A tutorial on refining a minibinder for a Spiroplasma acetyltransferase

The surface covered by the binder is a largely helical patch on an acetyltransferase from an unclassified Spiroplasma, where hydrophobic side chains lie among polar and charged ones. The binder is a 63-residue protein that lays two helices across it.

Target sequence: MKENKVTKKSFFRNSGEKKVLRITSENDVKSYLFYTDISNILFILENGINPVNNIRDLITTEYTVWSYLEHDESIGLEFDNSNRKNFWGWIEESEADIKSIAVIGIDPSTLSDITVYDWSYDDKSKTVAINEPIGVEAIQWIMVKEKAEFNAIKARVSILNLKIRIFLGDNGSIIES

Starting binder: SMTKAELDVLLKELEKTFFDLIAELDEMKKQGLDKSNEEFRAVFQEAVSVIAQIKETSRKILQ

The predicted pose of the binder on its target:
């Protein structure tokens, strides 16, 4: 009798997730990105990420209302394009108030371990839809623009005994690694 | 004005309220209700109001 029958995960139940993980590996994606308003960070540290924390909801109040009322309760993540010194460049080109924006890096492996429902992928936008809340244990790092926010969030992470790295990003500069 | 400690207490109370409302909305969704239902809309708007208060409280703590 041998070992070896490594039980394969259900392909038919998680085919979207398998596709995303394959793309992740093929493109050496280190993190999935979640953009949010700074006012959501303390909530997220205690409770994880929910659809109401999405930055699009804060920038466009219509999206916030609609995400509650009738659309999926998905959480949109983007692939990290690996050019970390340009994180704020695209945000500065948007109509968003850049001082209020925070970026959260999600670990793909941990996300796979903790999620139950299949993932969806949009190749045009390079986004992943997660159809359930994301627990705080999947958070690798948080990047903020303002020093006061950086210091306050570092203190809170320490008090909560979390393993989350906090970065201060300043117009294409990244402090701390 | 409130102290940081008082803001932290308020934040936790607001978060508990929010999750209670989310649980209520989740139960309504399991029953097939959505925004066409008056009670669903009322609970949803209450959750939106609580989220706004959480965000305001959080901003005060982060300043």
């Amino acid at each position: 009798m041998k070992e070896n029958k490594v039980t394969k995960k259900s392909f038919f139940r998680n085919s979207g997730e398998k596709k995303v993980l394959r793309i992740t590996s093929e493109n050496d994606v280190k993190s999935y990105l979640f953009y949010t308003d700074i006012s959501n960070i303390l909530f997220i540290l205690e409770n994880g990420i929910n659809p109401v924390n999405n930055i699009r909801d804060l920038i466009t109040t219509e999206y916030t209302v609609w995400s509650y009322l009738e659309h999926d309760e998905s959480i949109g993540l983007e692939f990290d394009n690996s050019n970390r010194k340009n994180f704020w460049g695209w945000i500065e080109e948007s109509e968003a108030d850049i001082k209020s924006i925070a970026v959260i890096g999600i670990d793909p492996s941990t996300l796979s371990d903790i999620t139950v429902y299949d993932w969806s992928y949009d190749d045009k936008s390079k986004t992943v839809a997660i159809n359930e809340p994301i627990g705080v244990e999947a958070i690798q790092w948080i990047m903020v623009k303002e020093k006061a926010e950086f210091n306050a969030i570092k203190a809170r992470v320490s008090i909560l005994n979390l393993k989350i790295r906090i970065f201060l990003g300043d117009n294409g500069s990244i402090i701390e690694s | 004005s409130m102290t940081k400690a008082e803001l932290d207490v308020l934040l936790k109370e607001l978060e508990k309220t929010f999750f209670d409302l989310i649980a209520e909305l989740d139960e309504m969704k399991k029953q097939g209700l959505d925004k066409s239902n008056e009670e669903f809309r009322a609970v949803f708007q209450e959750a939106v109001s609580v989220i706004a208060q959480i965000k305001e409280t959080s901003r005060k703590i982060l300043q």

All structures here are computed, and every statement about binding is a prediction drawn from a modeled interface, with nothing measured. Each step mutates the baseline, meaning the best design so far. Mutated residues always belong to the binder, and the residues they touch belong to the target.

Step 1. Leucine goes in place of Lys29, which has no steady target contact, and asparagine in place of Ser58, a second-helix residue that rests on Ser39 and hydrogen-bonds to its backbone. It would seem that the pair lowers predicted affinity. The variant has no reliable pose. Asparagine may fit poorly where serine sat, but either mutation could be responsible.

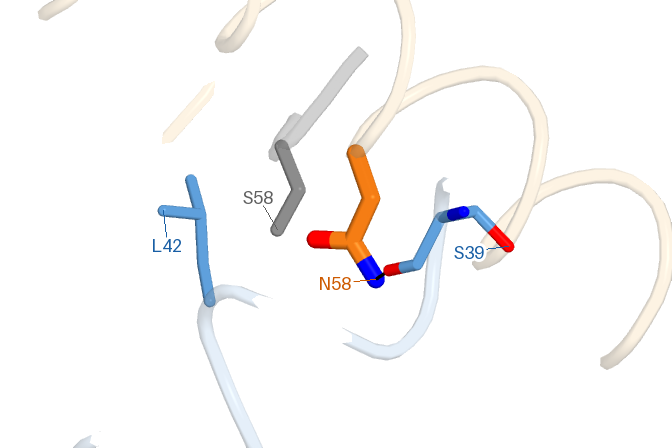
Asparagine (orange, new) in place of Ser58 (gray, old), with target residues Ser39 and Leu42 in blue. Dashes in these pictures mark polar contacts in a single prediction; a bond that most other predictions lack is treated as absent in the text.

Step 2. Asparagine in place of Ser58, against Ser39, now comes with lysine in place of Asp26, which makes no lasting contact. As far as predicted binding goes, the pair is detrimental. The pose is again uncertain. Suspicion falls on the shared asparagine, although it has not been tested alone.

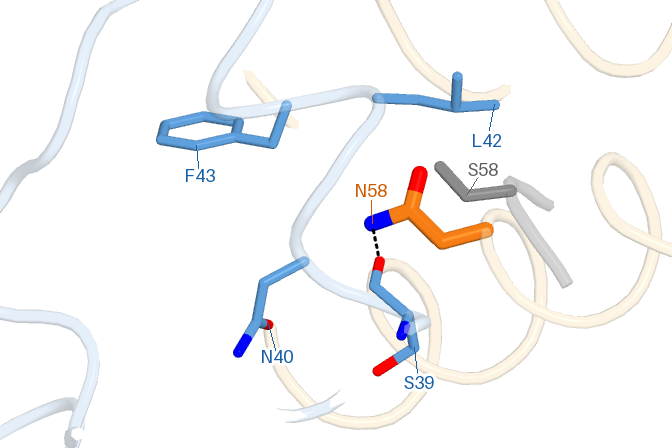
Asparagine in place of Ser58, near target Ser39, Asn40, Leu42 and Phe43.

Step 3. Tyrosine goes in place of Lys55, another second-helix residue lying against Ser39. Note that this mutation is expected to weaken the complex. No dependable arrangement emerges. A rigid ring may be unable to follow the surface as the flexible lysine does.

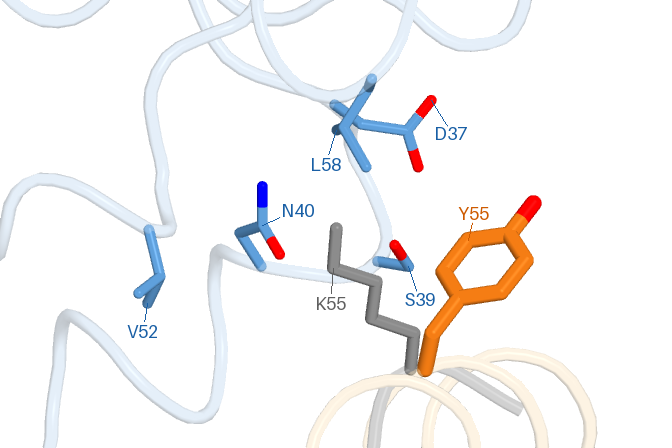
Tyrosine in place of Lys55, overlaid on the earlier pose near target Asp37, Ser39 and Asn40.

Step 4. Phenylalanine goes in place of Ser58, the hydrogen-bonding partner of Ser39. Predicted affinity appears to fall. The model cannot place the binder with confidence. This single mutation shows that the position matters, probably because the ring needs much more room and has no hydroxyl to offer the target's backbone.

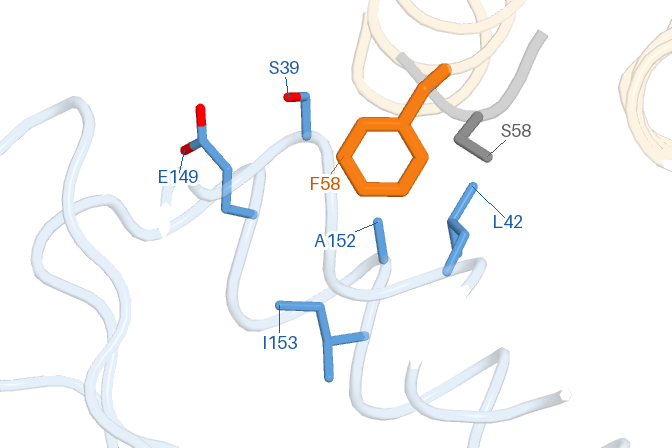
Phenylalanine in place of Ser58, with target Ser39, Leu42 and Ile153.

Step 5. Lysine goes in place of Arg59, which forms a salt bridge with Asp37 and touches Ser39. For modeled binding, the mutation is detrimental. The pose becomes unreliable even though the positive charge remains, which suggests that arginine's reach or its broad, flat tip is useful here.

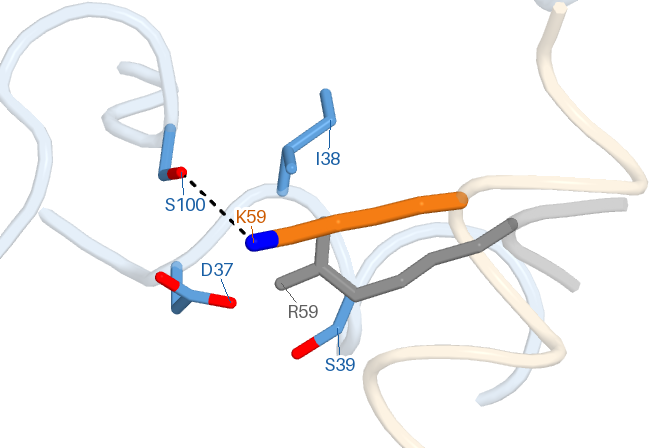
Lysine in place of Arg59, beside target Asp37, Ile38 and Ser39.

Step 6. Valine goes in place of Phe44, which contacts Val65 and Leu69, and tryptophan in place of Leu62, which nestles against Ile38, Leu42 and Ile153 near the binder's C-terminus. Together they are expected to weaken the complex greatly. No trustworthy pose remains. Tryptophan could overfill leucine's site, but the two effects cannot be separated.

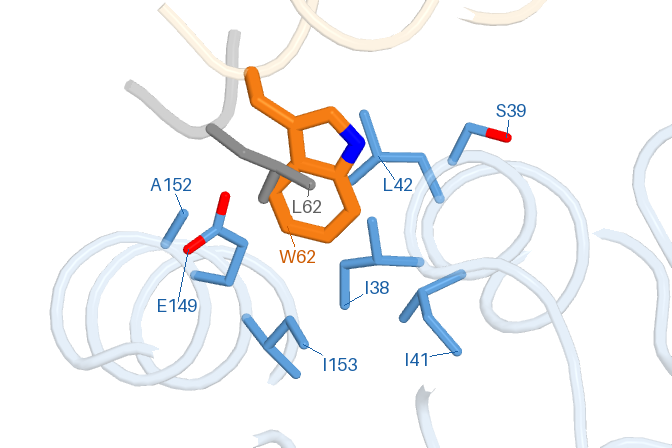
Tryptophan in place of Leu62, among target Ile38, Leu42 and Ile153.

Step 7. Methionine goes in place of Phe40, a second-helix residue that only grazes Leu69. It would seem that this leaves predicted affinity about where it was. Met40 has no steady contact, while the binder's Val48 gains one with Val65. The ring was probably contributing little, and the baseline is unchanged.

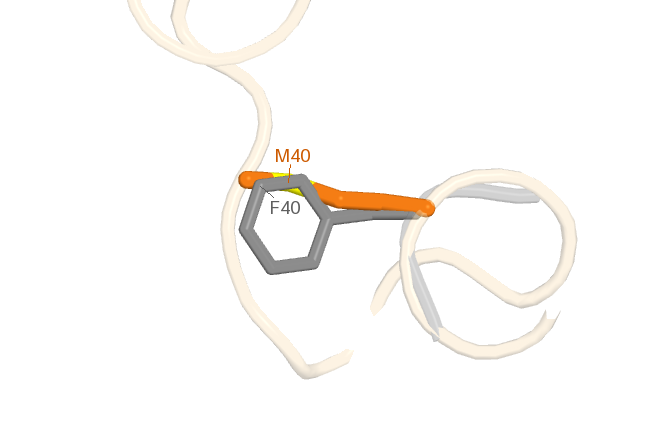
Methionine in place of Phe40, with the old binder overlaid on the new pose and no target residue close enough to draw.

Step 8. Alanine goes in place of Leu62, which meets the hydrophobic cluster of Ile38, Leu42 and Ile153. As far as predicted binding goes, this is detrimental. The binder's placement becomes doubtful. A lone methyl group presumably cannot cover the nonpolar surface that leucine buries.

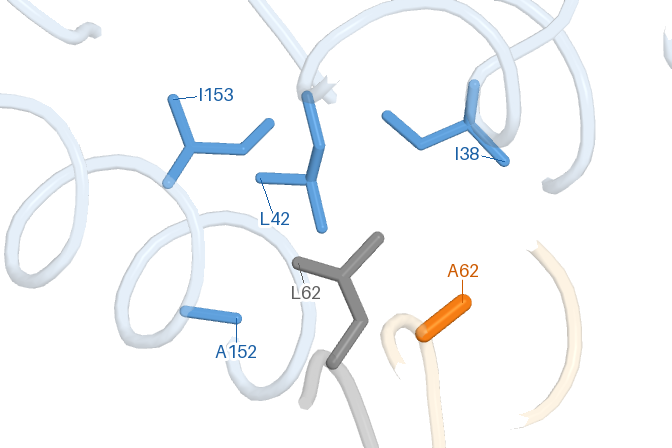
Alanine in place of Leu62, facing target Ile38, Leu42 and Ile153.

Step 9. Serine goes in place of Lys35, a loop residue without a steady contact, and tyrosine in place of Leu62 at that same cluster. Note that the pair is expected to weaken the complex. The pose is unresolved. Steps 6, 8 and 9 together suggest that position 62 suits a medium-sized aliphatic residue, though only alanine was tested alone.

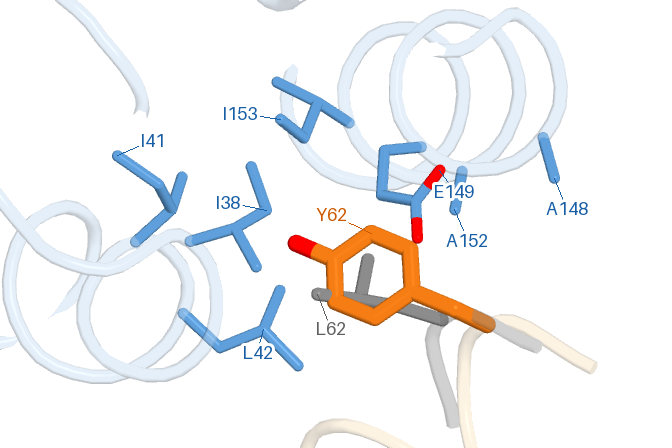
Tyrosine in place of Leu62, near target Ile38, Leu42 and Ile153.

Step 10. Threonine goes in place of Ile22, which leans on Tyr68 from the first helix, and aspartate in place of Ser58, against Ser39. Predicted affinity appears to drop sharply. There is no convincing pose to inspect. Burying a carboxylate could be costly, as could reducing the hydrophobic surface at position 22.

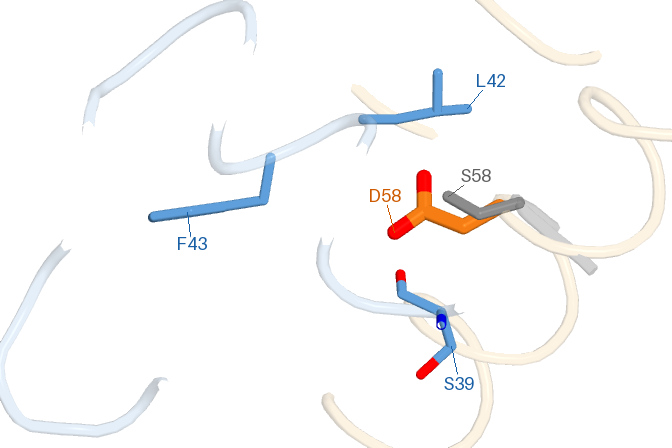
Aspartate in place of Ser58, with target Ser39, Leu42 and Phe43.

Step 11. Tyrosine goes in place of Lys35, the loop residue with no regular partner. For modeled binding, the mutation is roughly neutral. Tyr35 reaches Trp66, but an added contact need not bring a net gain, perhaps because holding a loop still has a cost. The mutation is not kept.

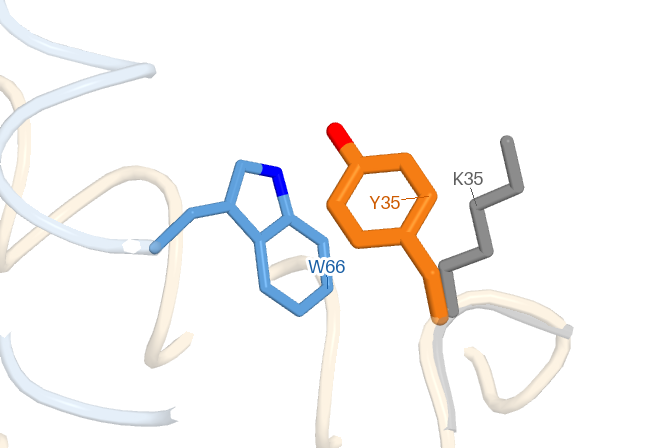
Tyrosine in place of Lys35 beside target Trp66, with the old binder overlaid on the new pose.

Step 12. Leucine goes in place of Ile54, which touches Phe43 from the second helix, and histidine in place of Ser58, next to Ser39. The pair is expected to weaken the complex. The model settles on no clear pose. Histidine fits the pattern of larger residues faring poorly at position 58, although the leucine may contribute.

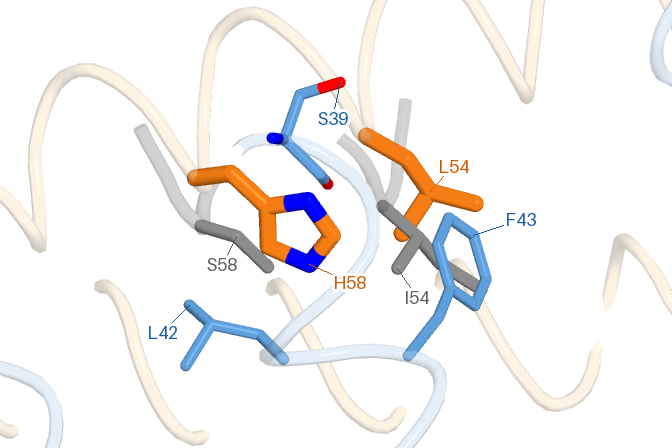
Histidine in place of Ser58 and leucine in place of Ile54, near target Ser39, Leu42 and Phe43.

Step 13. Asparagine goes in place of Phe44, the second-helix residue that lies against Val65 and Leu69. It would seem that this raises predicted affinity, and the variant becomes the baseline. The pose shifts, and Asn44 now meets the target's Leu58. Trading hydrophobic contacts for a small polar residue is not an obvious gain, so the benefit may come from letting the whole binder sit differently.

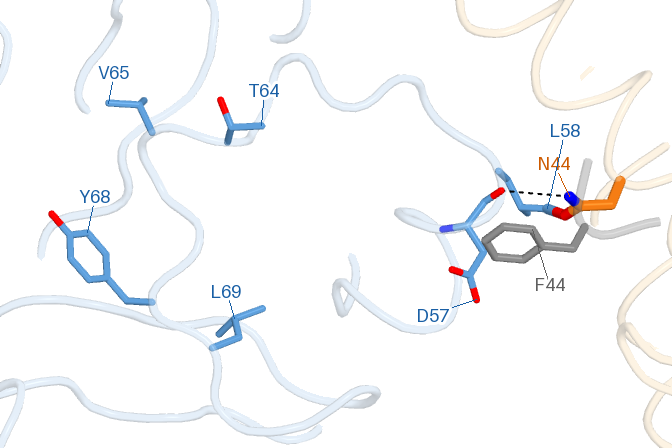
Asparagine in place of Phe44, with target Leu58, Val65 and Leu69.

Step 14. On this baseline, threonine goes in place of Lys55, which still rests on Ser39. As far as predicted binding goes, the mutation is highly detrimental. Thr55 also touches Ser39, so the contacts do not explain the loss. Like tyrosine earlier, threonine lacks lysine's charge and flexible chain, and either may matter.

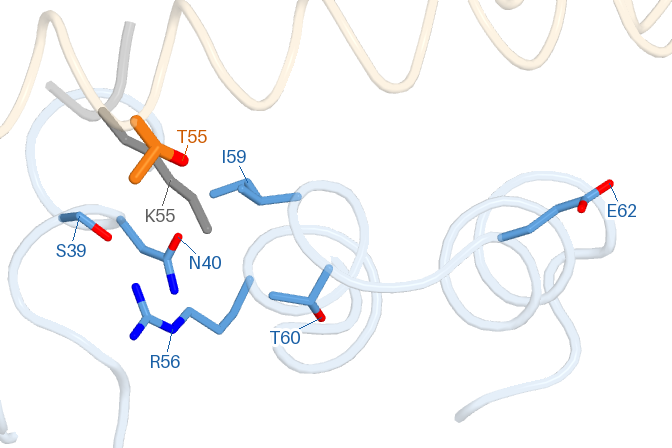
Threonine in place of Lys55, near target Ser39, Asn40 and Glu62.

Step 15. Proline goes in place of Ile61, which contacts Leu42 from the end of the second helix. Note that this is expected to weaken the complex severely. No reliable pose is found. Proline lacks the backbone NH that a helix uses for hydrogen bonding, so it may distort this turn as well as remove isoleucine's packing.

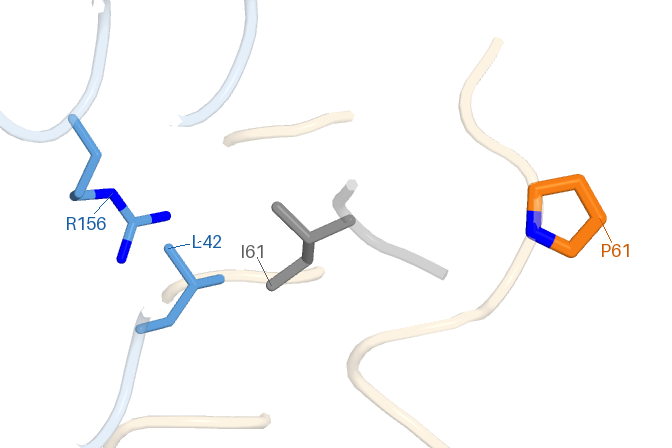
Proline in place of Ile61, overlaid on the earlier pose with target Leu42 and Arg156.

Step 16. Serine goes in place of Ile61, the same partner of Leu42. Predicted affinity appears far lower. The binder again lacks a clear placement. Serine disturbs a helix much less than proline does, so the loss of hydrophobic bulk against Leu42 is the likelier common cause.

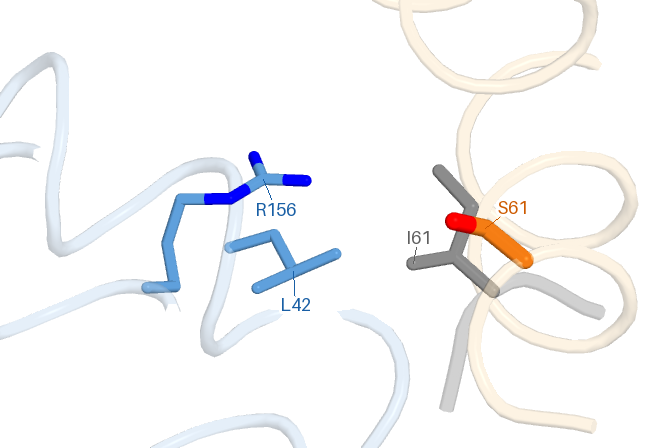
Serine in place of Ile61, overlaid on the earlier pose beside target Leu42 and Arg156.

Step 17. Valine goes in place of Lys35, which in the current pose touches Asp57 and forms a salt bridge with it. Methionine goes in place of Ile51, which only brushes the target's Leu58 from the second helix. For modeled binding, the pair is beneficial, and both mutations join the baseline. Val35 meets Trp66, while Met51 reaches Phe43 and Val52. The new nonpolar contacts may outweigh the lost salt bridge, but neither mutation can be credited alone.

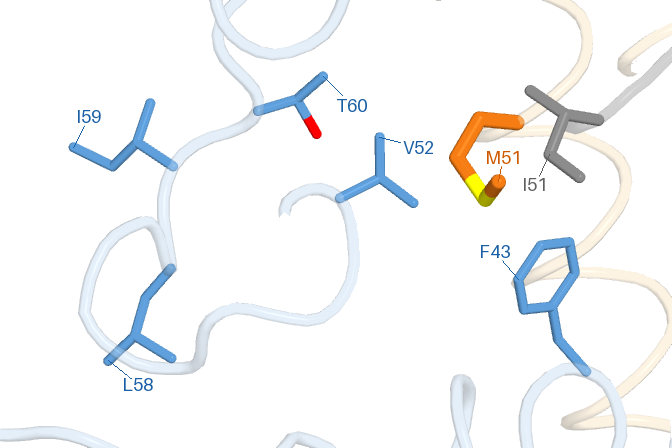
Methionine in place of Ile51, with target Phe43, Val52 and Leu58.

Step 18. Methionine goes in place of Glu15, a first-helix residue that lies on Phe43 and hydrogen-bonds to Asn47. This is expected to strengthen the complex, and it is carried forward. Met15 gives up the hydrogen bond and packs against Phe43 and Glu46. Its neutral chain probably suits the aromatic ring better, and it removes a negative charge near the target's glutamate.

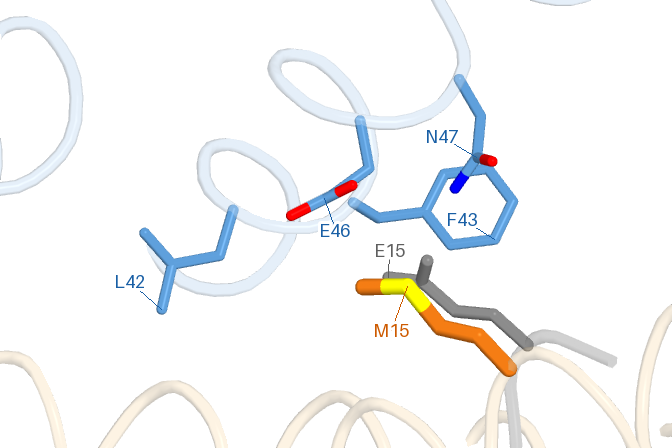
Methionine in place of Glu15, among target Phe43, Glu46 and Asn47.

Step 19. Glutamine goes in place of Ser58, which now touches Ser39 without the earlier hydrogen bond. It would seem that this leaves predicted affinity much lower. The pose can no longer be trusted. Every replacement tried here is larger than serine, so limited room is a plausible common explanation.

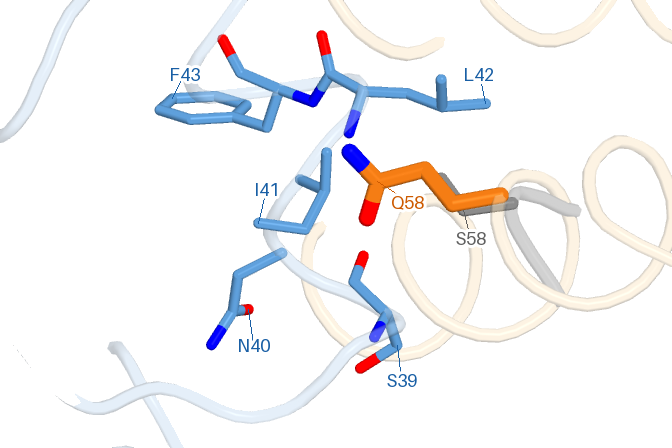
Glutamine in place of Ser58, overlaid on the earlier pose near target Ser39, Leu42 and Phe43.

The best design is the baseline from step 18, with methionine in place of Glu15, valine in place of Lys35, asparagine in place of Phe44 and methionine in place of Ile51. Its interface is modeled with confidence, and it is predicted to bind far better than the starting design.

Final binder: SMTKAELDVLLKELMKTFFDLIAELDEMKKQGLDVSNEEFRAVNQEAVSVMAQIKETSRKILQ

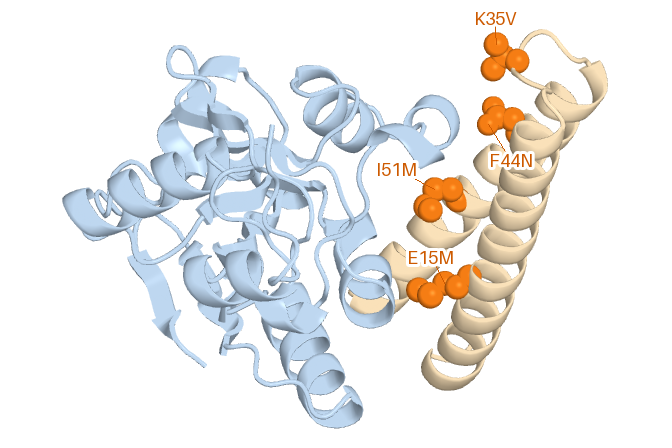
The final complex, with the target in pale blue, the binder in pale orange and the side chains that differ from the start as orange spheres.

For this target, the predictions favor hydrophobic cover over Phe43 and Leu42. The binder's Met15, Phe18, Phe19 and Met51 gather around Phe43. Its Leu11, Ile61 and Leu62 cover Leu42, with Leu62 also reaching Ile38 and Ile153. Two salt bridges, untested by mutation, join binder Asp8 to target Arg156 and binder Lys12 to target Glu46.

Against the target's Ser39, the predictions favor a small serine at binder position 58, flanked by the long, basic Lys55 and Arg59, although Arg59 no longer bridges to Asp37 in the final model. They also prefer asparagine to phenylalanine at position 44, despite its lack of a steady contact in that model. They argue against larger residues at 58, tyrosine or threonine at 55, lysine at 59, proline or serine at 61, and alanine or, less certainly, an aromatic ring at 62.